# Substitutions in a nanobody against a WXG100 family protein

The target is a WXG100 family type VII secretion target from Clostridia.

Target sequence: MPGVSVESAAVESAISLCRQSIQQFNKASDDLNRKFQAAGTSWKDSKYQQLGGIVNECTRALSNPIKQLEECMTSLNALHKAIVEYEQTRVK

Starting nanobody, numbered sequentially rather than by an antibody scheme: DVQLVESGGGLVQPGGSLRLSCAASGRTVSDYAMGWFRQAPGKEREFVVAINWQGRALDAVSLEGRFTISRDNAKNTVYLQINSLRPEDTAVYYCASLETKYGVIRILSSSYDYWGQGTLVTVSS

The predicted pose of the binder on its target:
Amino acid sequence: MPGVSVESAAVESAISLCRQSIQQFNKASDDLNRKFQAAGTSWKDSKYQQLGGIVNECTRALSNPIKQLEECMTSLNALHKAIVEYEQTRVK
Amino acid sequence: DVQLVESGGGLVQPGGSLRLSCAASGRTVSDYAMGWFRQAPGKEREFVVAINWQGRALDAVSLEGRFTISRDNAKNTVYLQINSLRPEDTAVYYCASLETKYGVIRILSSSYDYWGQGTLVTVSS
């Protein structure tokens, strides 16, 4: 059956995993920010401000792996496009 | 030389709506987290809403969903839609951008590297 290769399927799977991982990191960061904000509706002292600094450092740390996954996805999408174009030139 | 220029502030009545604009130059807004902050007289600058490079938004819980961020990539501009305006929304509104490409949304103003000069919104009571 022409049109699908092991290489094309593997690249599609890798792209899907990168996208899923990015979504999970963004969700975790957003959830942490939301819970911190919700605590602040009744908690307003200097200890809450200290917690805000810690939350900020945690969310800052998540930006680097997300950036790396975005760059990886960009490369994988380019590779997938090249594979698909190669497969199309083989089909008569 | 990143520049952010806010506009659209003014005097509005309670219950009204207003849309603020933040025109950016020196960077592509769709590559960065962009945020809106505000500062009422005598208060610290507070988080309002932000949008990341993927279009995912996070708003301040205390503002009860009345503030919506959007962007127009062709105009390299970010917007703040303010609905159901209240007198306590009176503040200078600031647009801000993170330095880190593809960064997650940050809710502390100290995390943002570039700022506009602000636009004043006054809600008369």

Nothing here is measured; all structures and outcomes are computed predictions.

## CDR2 and CDR3 against the target helices

Predicted binding after L58->D + R106->Q is better than that of the starting design. In CDR2, L58 rests against target N33 and R34, whereas D58 forms a salt bridge with R34 despite lying near target D30. Binder D59 also gains a salt bridge to R34. In CDR3, Q106 trades a hydrogen bond with target N56 for one with T59 and removes a positive charge beside target R60. Both substitutions plausibly improve charge matching, and this design becomes the current lead.

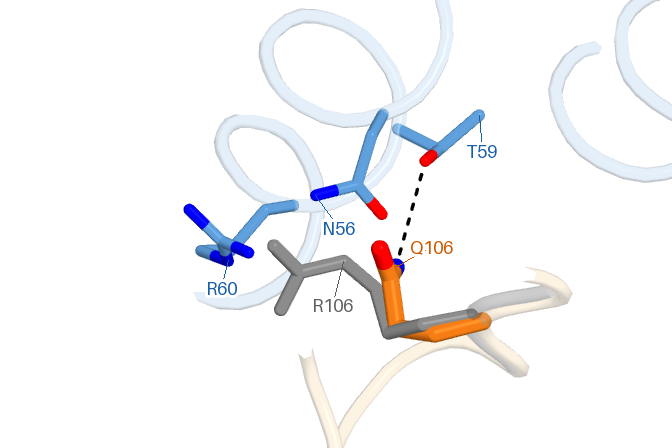
R106->Q beside target N56, T59 and R60, with the old side chain gray, the new one orange and target residues blue. The close-ups each come from a single predicted structure, whose polar contacts are dashed; the text goes by what most predictions agree on, which may be fewer bonds.

As a result of D58->W + I107->F, predicted affinity is lost relative to the current lead. W58 lies against target N33, R34 and Q37 but cannot form the salt bridge. Binder I107 touches target N33, F36 and Q37, while F107 keeps only N33. Binder W53 also loses its hydrogen bond to target E70. Either substitution could be responsible.

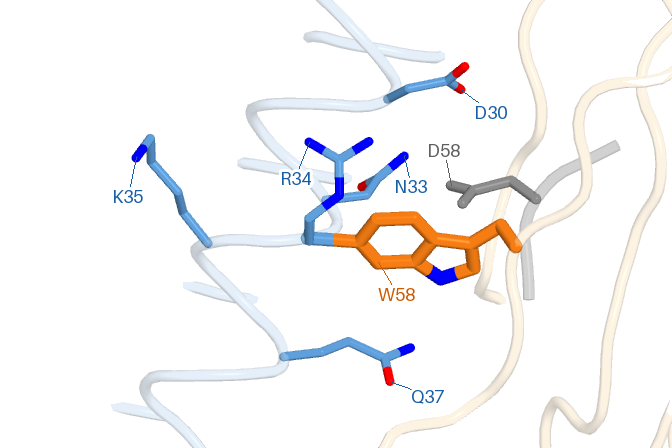
D58->W with target D30, N33, R34, K35 and Q37.

The computed change in binding for G103->D + L108->I is a large decrease. In the current lead, G103 only grazes target S63, and L108 rests on target N56. The variant cannot be placed reliably, so contacts do not explain the result.

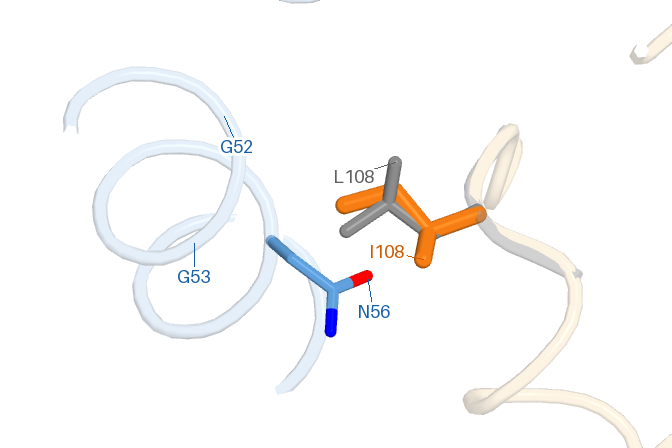
L108->I laid onto the earlier design's pose, with target G52, G53 and N56.

For the Y102->F + G103->T design, the modelled strength of binding shrinks. Binder Y102 contacts target K67 and E70; F102, lacking the hydroxyl, keeps only E70. T103 gains a hydrogen bond to target S63, but the backbone of binder V104 loses its own, so the new bond may merely replace an existing one.

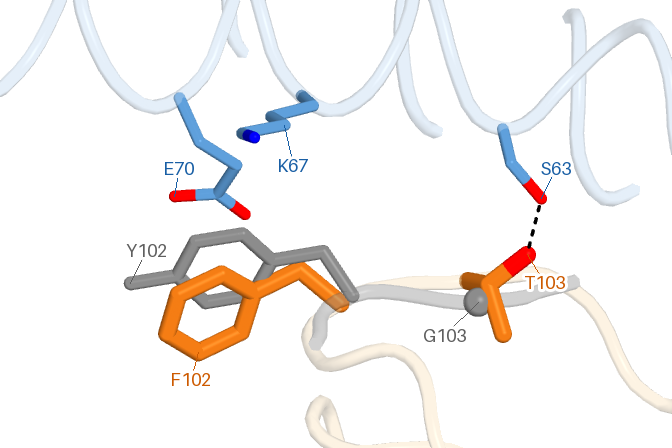
Y102->F + G103->T with target S63, K67 and E70.

Binding after R56->Y + D58->K is predicted to be far worse than that of the current lead. The substitutions remove two salt bridges, from binder R56 to target D30 and from binder D58 to target R34. No dependable pose emerges, though a lysine facing R34 would be expected to add repulsion.

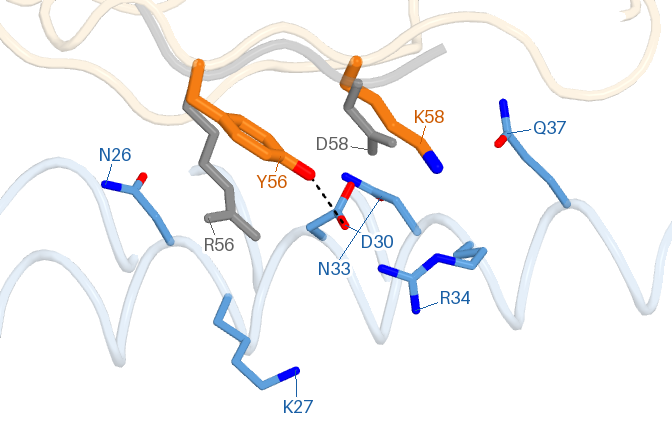
R56->Y + D58->K with target N26, K27, D30, N33, R34 and Q37.

## The surface around target F36 and the CDR3 contacts

As a result of D59->E + L108->F, predicted affinity is gained. Binder D59 has a salt bridge and a backbone hydrogen bond to target R34, while E59 makes no lasting contact. Where L108 reaches only target N56, F108 also meets F36 and G52, suggesting that the broader ring covers this surface better. Binder N52 gains a hydrogen bond to target N26. Both substitutions are carried forward in the current lead.

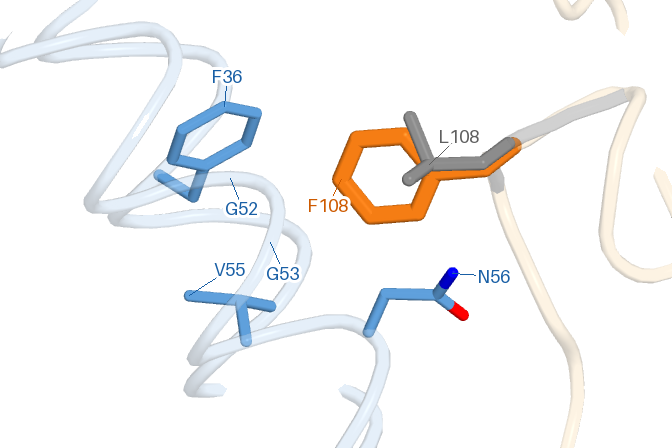
L108->F with target F36, G52, G53, V55 and N56.

The expected change in binding for Y102->V + F108->S is a large decrease. Two aromatic side chains give way to small ones: Y102, which lies against target K67 and E70, and F108, which covers target F36, G52 and N56. Lost packing is a likely cause, but the variant's placement is too uncertain to confirm it.

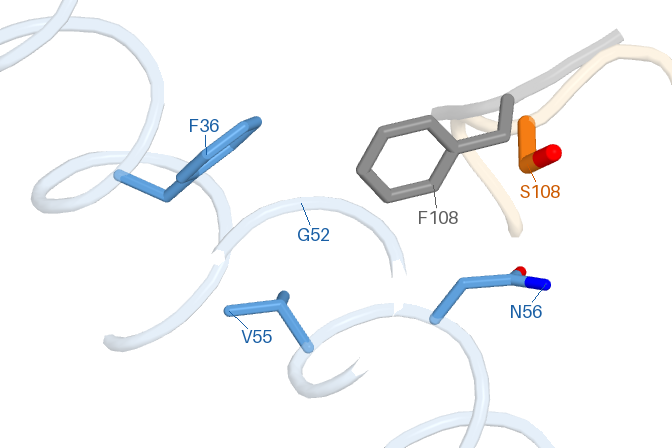
F108->S with target F36, G52, V55 and N56.

For the V104->L + I105->D design, the predicted strength of binding shrinks sharply. Packing at binder position 104 moves from target S29 and T59 to N26, L62 and I66. D105 loses the backbone hydrogen bond that I105 makes to target N33 and brings a negative charge close to target D30. Repulsion there may contribute, although the larger leucine could also disturb the fit.

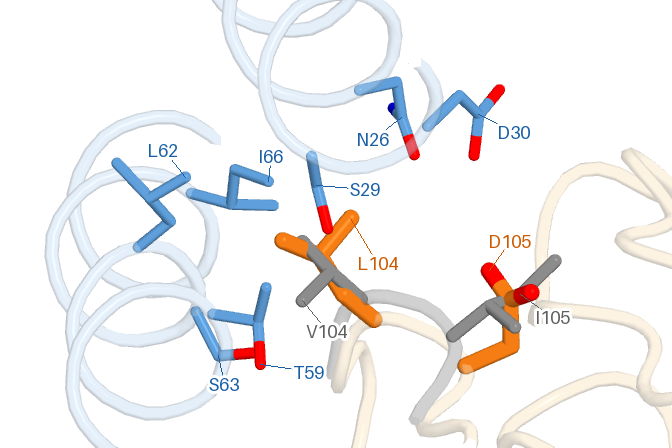
V104->L + I105->D with target N26, S29, D30, T59, L62, S63 and I66.

## The helix face from target N26 to Q37

Modelled binding after D58->H + G103->L is worse than that of the current lead. H58 touches target D30 and R34 and hydrogen bonds to Q37, but the salt bridge to R34 is gone, as is the backbone bond from binder V61 to Q37. L103 adds packing against target R60 and S63. The new contacts apparently fail to offset the losses.

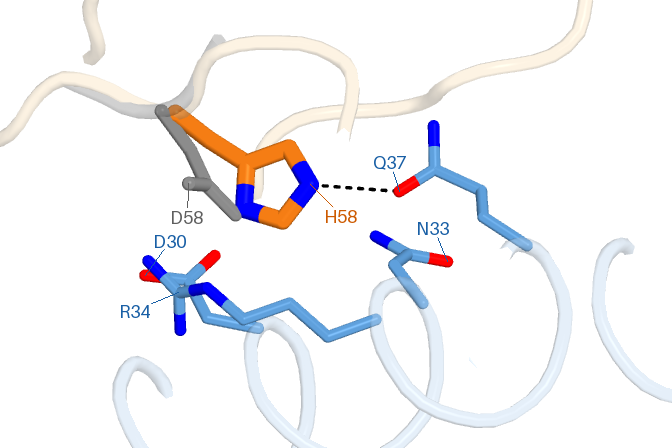
D58->H with target D30, N33, R34 and Q37.

As a result of N52->E + D58->N, much of the predicted affinity is lost. E52 gives up the hydrogen bond to target N26 and finds no stable partner. N58 hydrogen bonds to target D30 and Q37 instead of pairing with R34, and binder R56 loses its salt bridge to D30. Neutral hydrogen bonds seem a poor exchange for these charge pairs, though E52 may carry its own cost.

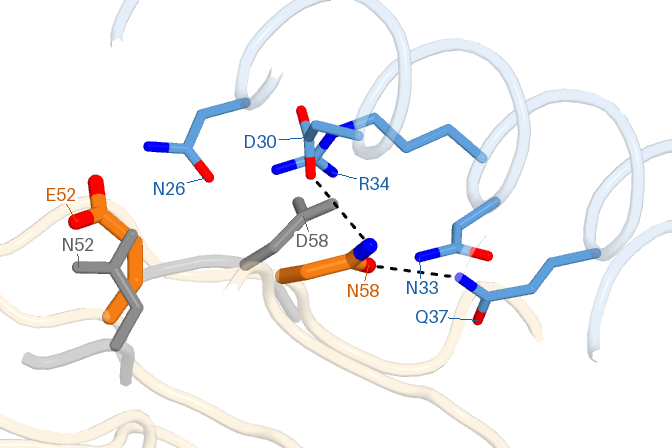
N52->E + D58->N with target N26, D30, N33, R34 and Q37.

The computed change in binding for I105->F alone is a large decrease. Binder I105 hydrogen bonds to target N33 through its backbone, which phenylalanine could in principle also do. Yet no reliable complex is obtained, so the side chain appears to matter, perhaps because the ring does not fit or reshapes the loop.

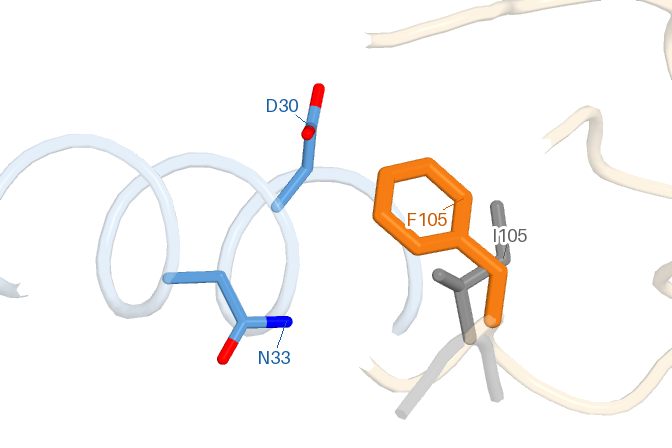
I105->F with target D30 and N33.

For the N52->T + I105->H design, the expected strength of binding falls steeply. T52 only brushes target N26, to which N52 hydrogen bonds. H105 bonds to target D30, but the backbone bond to N33 disappears, as does the bond from binder W53 to target E70. The result fits a preference for isoleucine at 105 without isolating it.

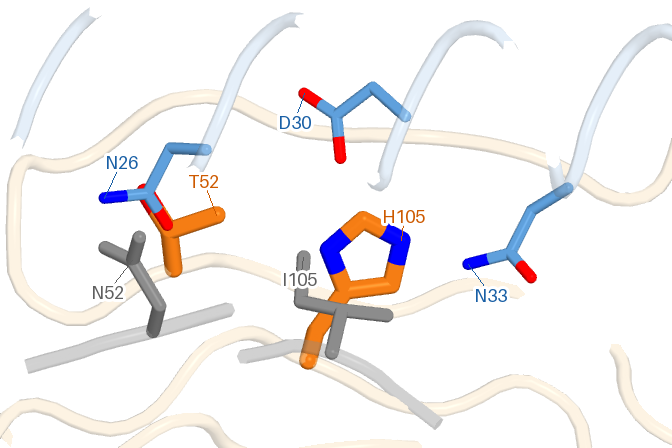
N52->T + I105->H with target N26, D30 and N33.

## CDR3 along target G52 to E70, and neighbouring CDR1

Binding after G103->D + Q106->F is computed to be far worse than that of the current lead. Binder Q106 hydrogen bonds to both the side chain and backbone of target T59, which a phenyl ring cannot do, and D103 adds a charged group where glycine skims target S63. Without a trustworthy pose, the cause remains open.

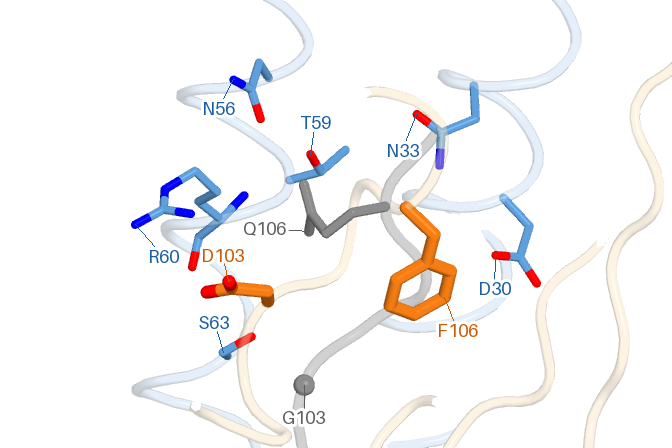
G103->D + Q106->F laid onto the earlier design's pose, with target D30, N33, N56, T59, R60 and S63.

As a result of Y102->M + I107->N, predicted affinity drops greatly. Methionine removes the ring lying against target K67 and E70, and asparagine puts a polar amide where isoleucine meets target N33, F36 and Q37. Both could weaken packing, but the variant has no well-defined position from which to judge.

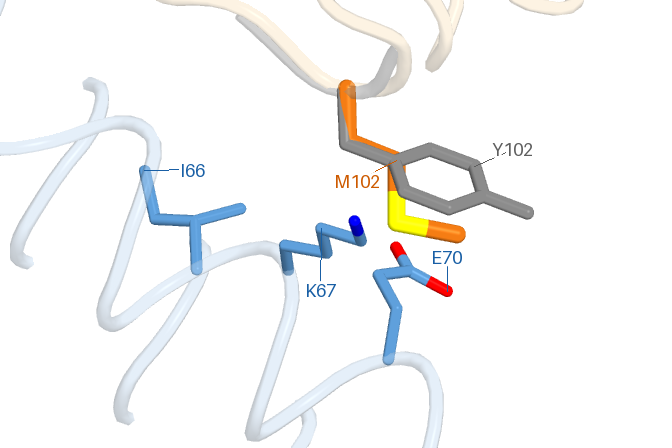
Y102->M laid onto the earlier design's pose, with target I66, K67 and E70.

The modelled change in binding for F108->L is a decrease. Leucine keeps the contact with target N56 but loses F36 and G52, and binder N52 and W53 disengage from target N26. Because E59 is retained, this reversal isolates position 108 and supports a contribution from the phenylalanine to the earlier paired gain.

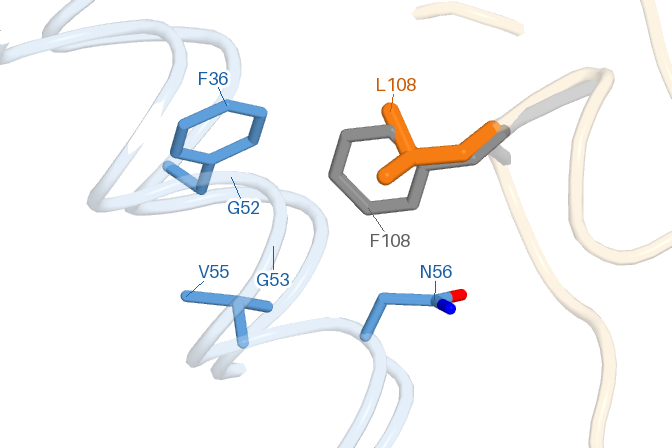
F108->L with target F36, G52, G53, V55 and N56.

For the G103->W design, the predicted strength of binding shrinks. Tryptophan settles against target R60 and S63, where glycine makes almost no contact, but binder Q106 loses its packing with R60 and binder Y102 with target K67. Every replacement tried at 103 occurs in a poorer design, suggesting that the loop benefits from glycine's small size or flexibility.

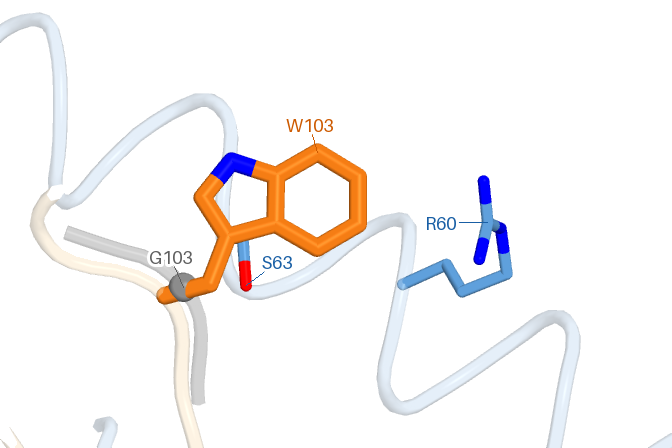
G103->W with target R60 and S63.

Expected binding after Q106->D + I107->Y is far worse than that of the current lead. Aspartate might complement target R60, but it is shorter than Q106 and lacks the amide that engages target T59. Tyrosine adds bulk where I107 fits against target N33, F36 and Q37. The complex is too uncertain to distinguish these explanations.

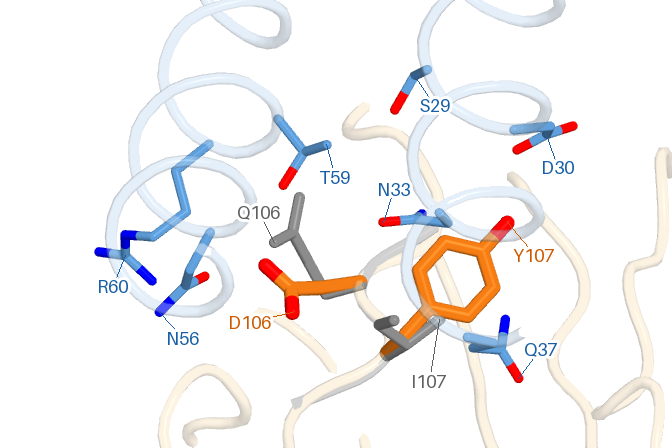
Q106->D + I107->Y laid onto the earlier design's pose, with target S29, D30, N33, Q37, N56, T59 and R60.

As a result of A33->F in the binder's CDR1, predicted affinity is gained. Neither side chain holds a persistent contact with the target. Elsewhere, binder R56 and V104 take over contact with target N26 from binder N52 and W53; V104 also gains target L62, while W53 loses target I22. Direct contacts do not explain the gain, and the ring may act by supporting the binding loops. This design becomes the current lead.

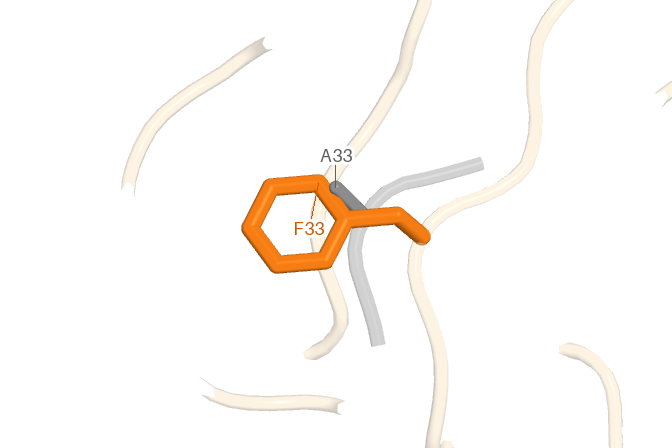
A33->F, with no target residue close enough to be drawn.

## The assembled interface

The best design overall carries A33->F + L58->D + D59->E + R106->Q + L108->F. It is predicted to bind far better than the starting nanobody, and its interface is modelled with confidence.

Final sequence: DVQLVESGGGLVQPGGSLRLSCAASGRTVSDYFMGWFRQAPGKEREFVVAINWQGRADEAVSLEGRFTISRDNAKNTVYLQINSLRPEDTAVYYCASLETKYGVIQIFSSSYDYWGQGTLVTVSS

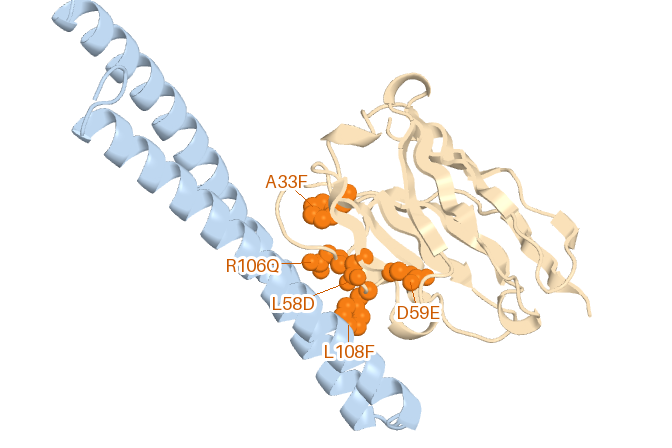
The whole final complex, with the target pale blue, the binder pale orange and side chains that differ from the start as orange spheres.

The predictions favor complementary charges in CDR2, with binder R56 facing target D30 and binder D58 facing target R34. Nearby, binder W53 rests on target E70, and framework V61 contacts target R34 and Q37, although neither binder position is varied.

In CDR3, they favor phenylalanine at 108, covering target F36, G52, V55 and N56, along with glycine at 103 and isoleucine at 105. Single substitutions support these three choices, as well as phenylalanine at binder position 33. Paired substitutions point less firmly to tyrosine at 102 against target K67 and E70, compact aliphatic side chains at 104 and 107, and a neutral glutamine at 106 that bonds to target T59. The unvaried binder serines S110 and S111 add hydrogen bonds to target N56.

The predictions argue against breaking the CDR2 salt bridges, placing an acid at 105 near target D30 or a base at 106 near target R60, shrinking the aromatic residues at 102 and 108, and introducing rings at 103, 105 or 107.